Designing a nanobody against adenosylcobinamide kinase

The site on this adenosylcobinamide kinase from Lachnospiraceae posed a mixed chemical problem. A strand offered backbone groups for hydrogen bonding, nearby helices presented aromatic and aliphatic side chains, and loops carried charges. A nanobody had to cover the greasy surfaces without leaving buried polar groups unpaired. Every structure and binding outcome described here was computed, and none came from experiment.

Target sequence: MQLYIGGYAQGKLAYVQEKLKGQEVPVVNDLHLWVKQLLQEGKPAEEIVLQYYKEHPDCIFICDEIGNGIVPMEKQEREYRERVGRLLIRLAEEAETVERIICGMGQKIK

Starting nanobody: DVQLVESGGGLVQPGGSLRLSCAASESPLSLYTTAWYRQGPGEQRELVAVIYPGGTTVYADSVKGRFTISRDNAKNMVYLLMSNLRPEDTAVYYCNRGGIAPWGQGTQVTVSS

Predicted complex (target, then binder):
Amino acid sequence: MQLYIGGYAQGKLAYVQEKLKGQEVPVVNDLHLWVKQLLQEGKPAEEIVLQYYKEHPDCIFICDEIGNGIVPMEKQEREYRERVGRLLIRLAEEAETVERIICGMGQKIK
Amino acid sequence: DVQLVESGGGLVQPGGSLRLSCAASESPLSLYTTAWYRQGPGEQRELVAVIYPGGTTVYADSVKGRFTISRDNAKNMVYLLMSNLRPEDTAVYYCNRGGIAPWGQGTQVTVSS
Repeated sequence: MQLYIGGYAQGKLAYVQEKLKGQEVPVVNDLHLWVKQLLQEGKPAEEIVLQYYKEHPDCIFICDEIGNGIVPMEKQEREYRERVGRLLIRLAEEAETVERIICGMGQKIK
Repeated sequence: DVQLVESGGGLVQPGGSLRLSCAASESPLSLYTTAWYRQGPGEQRELVAVIYPGGTTVYADSVKGRFTISRDNAKNMVYLLMSNLRPEDTAVYYCNRGGIAPWGQGTQVTVSS
């Protein structure tokens, strides 16, 4: 699988679009929003996302980097940031490529 | 086939409703993230609603409680049910596989008295 991460409004989607021109692969954009909604519904977000990866090993995840910056005051927001961060660590271990997108430019991490 | 086909737009009065449709010919939409975007006059394209694999839905704050995204796996269709429409909802609406696929022509929604 491929993993693309970066801050809000860093041009992640456009970068991935250009890189995958003409390819037909499963793409999960805004993975962090999927996780947030699953947690709000009381569901096992990490298991659900990892099961999707097992079923689609060629998939692409695009996720905001939400663990950077000032730690939020609210417990729920801190837990959310922690769980997304842990999920991204697990996905990065499995990924064939990991890129961080900064100002529309890709930085290969893996 | 990566491009999706939008339909169902039209002219509607404030407070009215429309249902937009998004069709794929070959690939099952249930395997992908499908999203609705819109672009108003002189504006950038913005995310409206998302349906993830497994049926989880997410909405932009500006449409939450008024719009509903859904998927019919048997027909291979994604829908956007728009209710209580406002003039600021006037835009060309596009559906896309997470914004990755080539953009279709979209479907115009105009909310005017």

Residues were numbered sequentially along each chain, not by an antibody scheme. All mutations were in the nanobody, and the residues it touched were the target's. Each design was made from the running best, initially the starting nanobody, and compared with it.

The first design, P53F, replaced a CDR2 proline that lay against the target's Trp34 and Tyr52. Predicted binding was much weaker, and no reliable pose emerged. Phenylalanine may have been too large for the space, or the loop may have needed proline's rigidity.

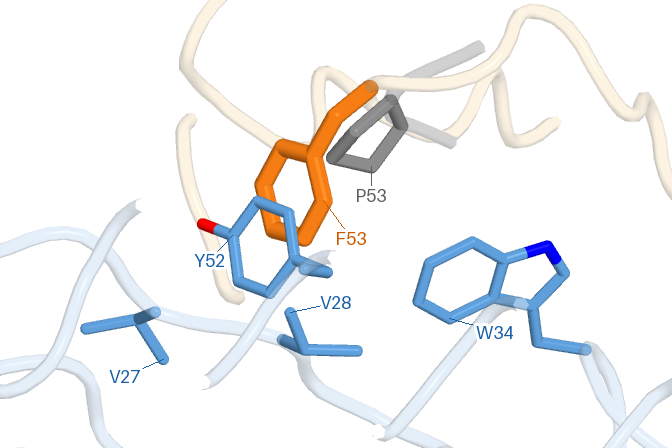
P53F laid onto the earlier pose near target Trp34 and Tyr52, with the old side chain gray, the new one orange and target residues blue. Only one of the repeated predictions is pictured each time, with dashes for its possible hydrogen bonds; the text counts only contacts that most of the models share.

T56H changed a CDR2 threonine that hydrogen-bonded to the target's Trp34 and touched both it and Gln37. Predicted binding was about the same, so threonine stayed. Histidine kept only the packing on Trp34, and the pose shifted, with CDR1 trading contacts at the target's Tyr52 and His56 for new ones at Val27. The gains and losses may have cancelled.

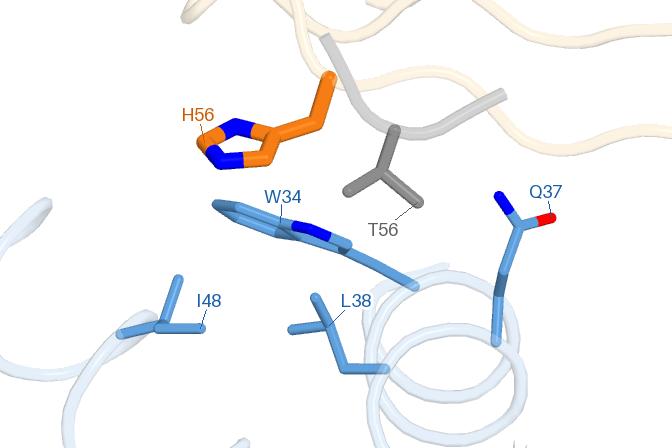
T56H beside target Trp34 and Gln37.

Y52V altered the nanobody's own Tyr52, in CDR2, which rested on the target's Val28 and Trp34 and hydrogen-bonded to the backbone of Asn29 and Asp30. By the model, this design was far less likely to bind. It could not be placed with confidence, perhaps because valine was too short to cover the same surface.

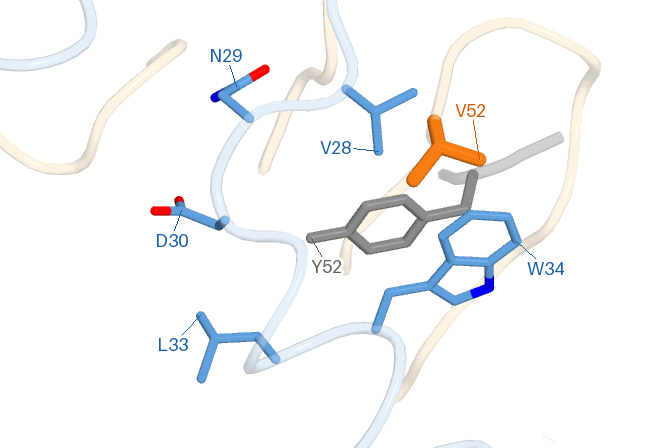
Y52V near target Val28, Asn29, Asp30 and Trp34.

P53N put a small polar side chain where proline met the target's Trp34 and Tyr52. Predicted binding fell sharply, leaving no dependable pose. Since a modest residue fared as poorly as a large one, bulk alone seemed an insufficient explanation.

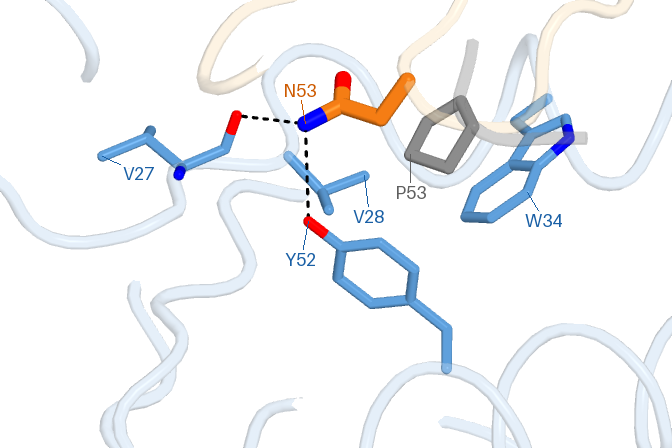
P53N beside target Trp34 and Tyr52.

With Y52N, an amide replaced the nanobody tyrosine that packed on Val28 and Trp34 and bonded to the target's backbone. The model made binding much less likely and found no settled pose. Asparagine could form hydrogen bonds in principle, but probably lacked the ring's reach and nonpolar face.

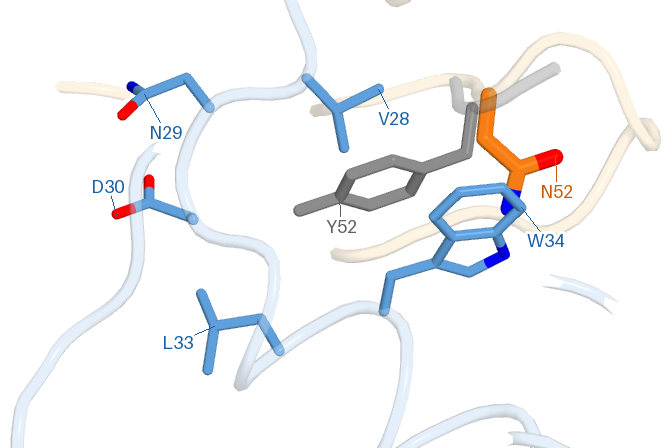
Y52N laid onto the earlier pose near target Val28, Asn29, Asp30 and Trp34.

In CDR1, T33H replaced a threonine that hydrogen-bonded to the backbone of the target's Val27. Predicted binding was weaker, and the pose was uncertain. An imidazole ring may have been too bulky so close to the strand.

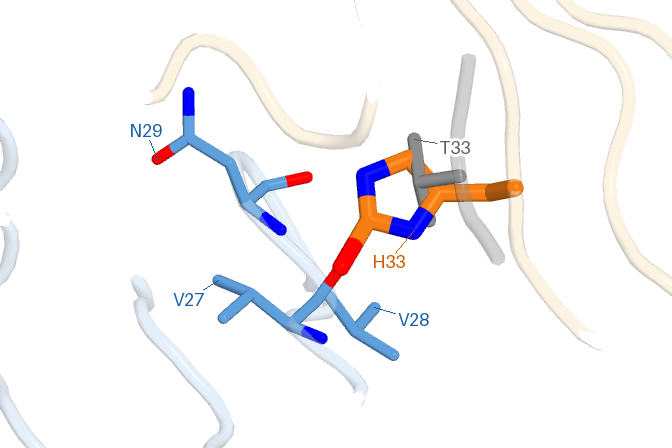
T33H beside target Val27, Val28 and Asn29.

G98Y added a large side chain to CDR3, where glycine only grazed the target's Leu13 and Asn29. This design was less likely to bind, by the model, and had no trustworthy pose. Light contact need not mean spare room, and the loop may also have relied on glycine's backbone freedom.

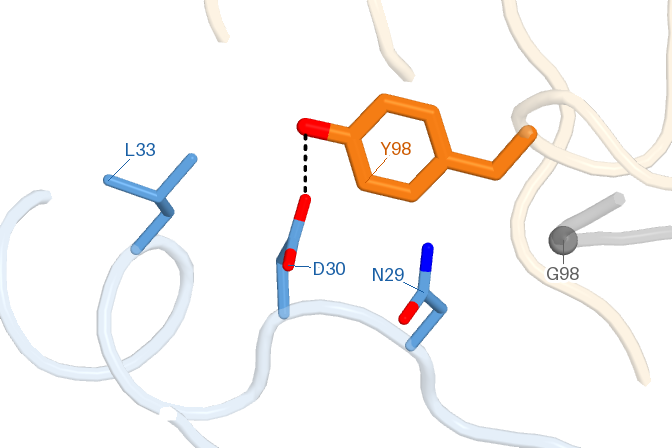
G98Y near target Asn29, Asp30 and Leu33.

G54F placed a ring in CDR2, at a glycine with no consistent target contact. Predicted binding was stronger, and this design became the running best. Phe54 lay against the target's Ile48, Tyr52 and Glu55, while the nanobody's Thr56 picked up Leu38. The gain probably came from covering helix surface that glycine had left unused.

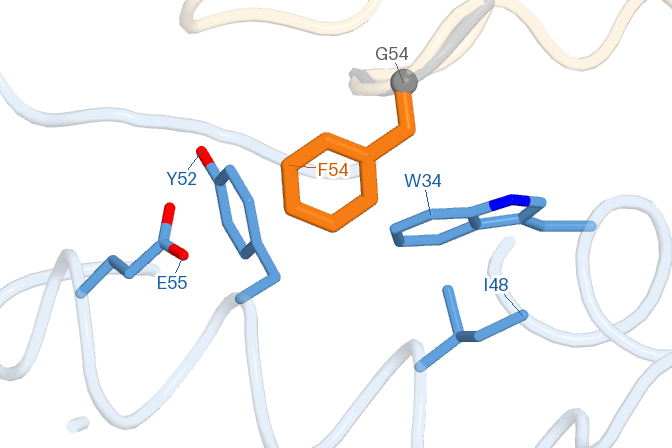
G54F beside target Ile48, Tyr52 and Glu55.

P53G removed the proline ring that sat against the target's Trp34 and Tyr52. By the model, binding became far less likely, with no credible pose. Glycine could hardly have caused crowding, which pointed to lost packing or a loosened loop.

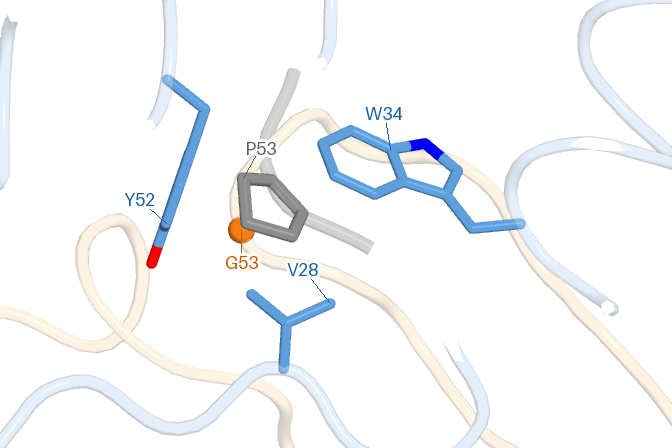
P53G near target Val28, Trp34 and Tyr52.

I100F enlarged a CDR3 isoleucine that touched the target's Val16, Gln17 and Val27. Predicted binding hardly changed, and isoleucine was retained. Phenylalanine contacted Leu20 and Gln23 instead, apparently exchanging one patch for another of similar value.

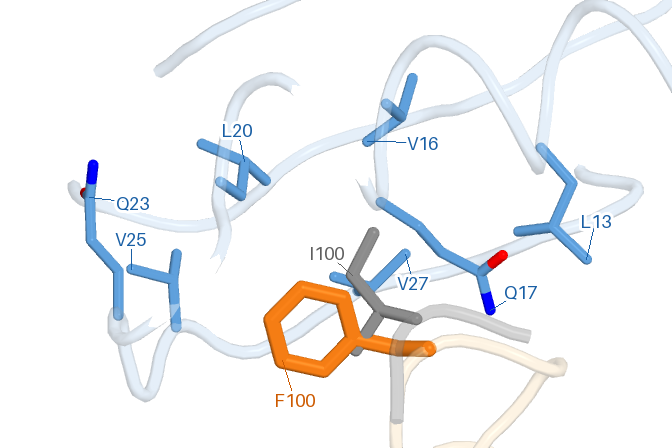
I100F among target Val16, Gln17, Leu20, Gln23 and Val27.

Y32R swapped a CDR1 tyrosine, which leaned on the target's Pro26, for arginine. Much weaker binding was predicted, and the model could not settle on a pose. Although the target's Glu24 was nearby, a flexible charged chain was probably a poor substitute for an aromatic face against proline.

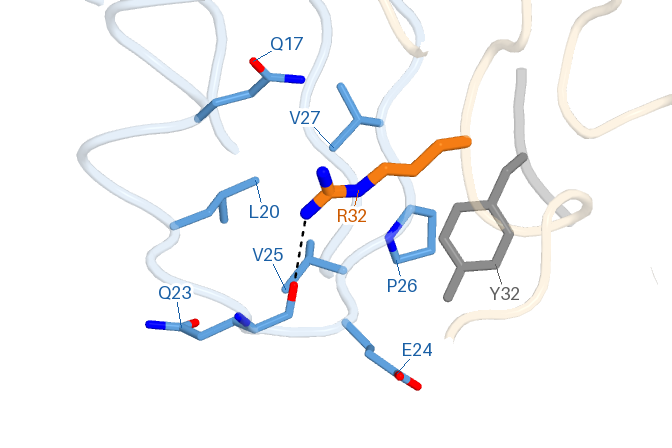
Y32R near target Glu24, Val25 and Pro26.

Y52F removed only the hydroxyl from the nanobody tyrosine that packed on Val28 and Trp34 and bonded to the backbone of Asn29 and Asp30. The design was far more likely to bind, by the model, and took over as the running best. Phe52 gave up those hydrogen bonds and packed on the target's Asp30, Leu33 and Trp34. In CDR1, Leu31 gained the target's Pro26, and Tyr32 both packed on Val25 and bonded to its backbone, though CDR2's Thr56 lost Leu38. The hydroxyl may have cost more to bury than its bonds repaid, or held the ring in a poorer position. Read alongside valine and asparagine, this suggested that the ring was what mattered.

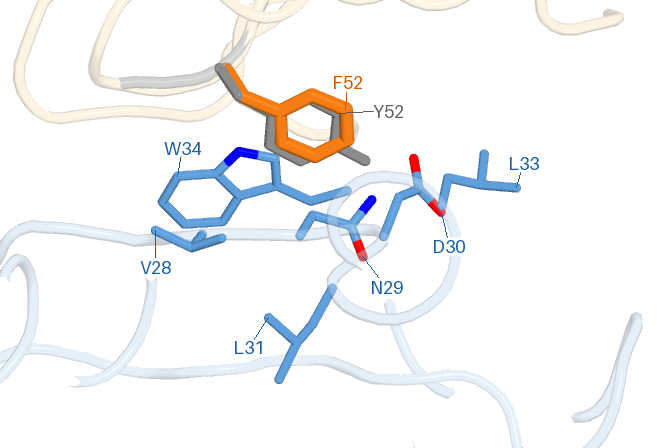
Y52F beside target Val28, Asp30, Leu33 and Trp34.

G98P changed the CDR3 glycine, whose backbone now hydrogen-bonded to the target's Asn29. Predicted binding dropped steeply, and no firm pose was found. Proline restricts the backbone and has no amide hydrogen to donate. Together with the tyrosine result, this suggested a need for glycine's small size or flexibility.

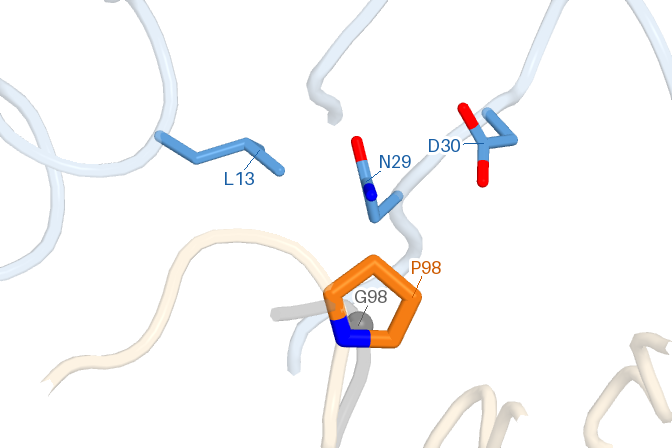
G98P laid onto the earlier pose near target Leu13, Asn29 and Asp30.

P53V offered a nonpolar residue of similar size to the proline, by now touching the target's Val28 as well as Trp34 and Tyr52. The model rated binding far less likely and gave no reliable placement. Large, polar, minimal and nonpolar replacements had all fared badly, so proline's particular shape and hold on the backbone were the likely common factor.

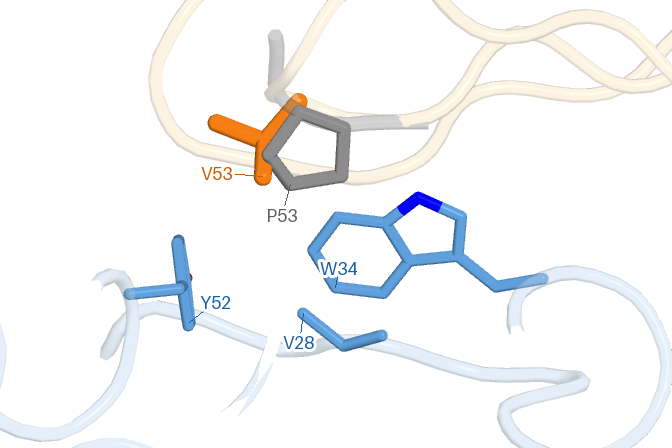
P53V laid onto the earlier pose near target Val28, Trp34 and Tyr52.

T33S took a methyl group from the CDR1 threonine, which now paired backbone to backbone with the target's Val27, packed on Val28 and Asn29, and bonded to the Asn29 backbone. Predicted binding strengthened, making this the running best. Serine preserved the hydrogen bonds and the Val28 contact but no longer packed on Asn29. Elsewhere, Phe52 reached the target's Val28 and Ala101 bonded through its backbone to Gln17, while Ile100 lost Leu13. The smaller residue may have allowed a closer fit, consistent with histidine's poor showing.

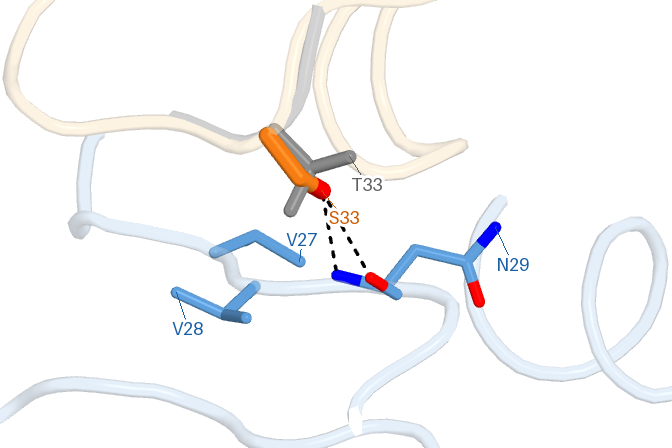
T33S beside target Val27, Val28 and Asn29.

V58M lengthened a CDR2 valine that contacted the target's Leu33 and Gln37. Predicted binding was far weaker. Methionine touched the same residues, but the pose shifted, and the nanobody's Leu31 lost its packing on Pro26 and its backbone bond to the target's Tyr52. CDR1 also made new contacts, and the nanobody's Glu26 left the like-charged Glu24 of the target, so the contacts did not fully explain the drop. The longer chain may have nudged the nanobody out of position.

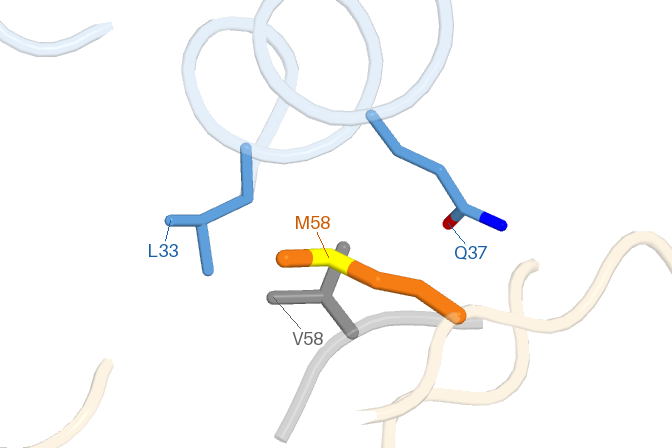
V58M beside target Leu33 and Gln37.

F52M exchanged the ring lying on the target's Val28, Asp30, Leu33 and Trp34 for a flexible nonpolar chain. By the model, the design was much less likely to bind, and its pose was unresolved. Hydrophobicity alone seemed insufficient, since only the flat, rigid rings had been accommodated here.

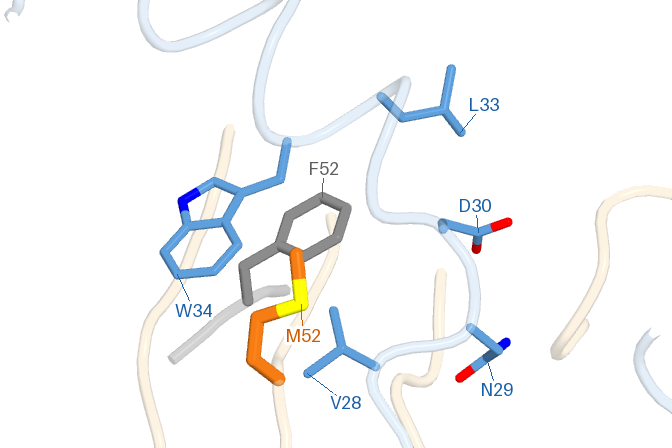
F52M near target Val28, Asp30, Leu33 and Trp34.

The best design overall carried G54F, Y52F and T33S. Its predicted binding was far stronger than that of the starting nanobody, and its interface was modelled with confidence.

Final nanobody: DVQLVESGGGLVQPGGSLRLSCAASESPLSLYSTAWYRQGPGEQRELVAVIFPFGTTVYADSVKGRFTISRDNAKNMVYLLMSNLRPEDTAVYYCNRGGIAPWGQGTQVTVSS

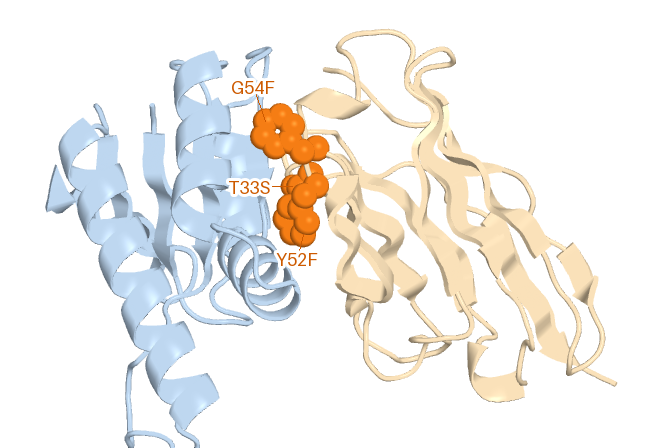
The final complex, with the target pale blue, the nanobody pale orange and the side chains that differ from the start shown as orange spheres.

The predictions favored a nonpolar CDR2 face around the target's Trp34: phenylalanine at nanobody position 52, proline at 53, and phenylalanine at 54 to reach the target's Ile48 and Tyr52, with a compact valine at 58. Along the target's strand they favored a small hydroxyl residue at 33, preferably serine, and tyrosine over arginine at 32 against Pro26. Position 98 did best as glycine, whereas 56 tolerated histidine and 100 tolerated phenylalanine without gain. The salt bridge from the nanobody's Arg97 to the target's Glu24 was present at the start and the end but was never tested by mutation. The changes to avoid, by the model, were replacing Pro53 or Gly98, removing the ring at 52 or 32, and adding bulk at 33 or 58.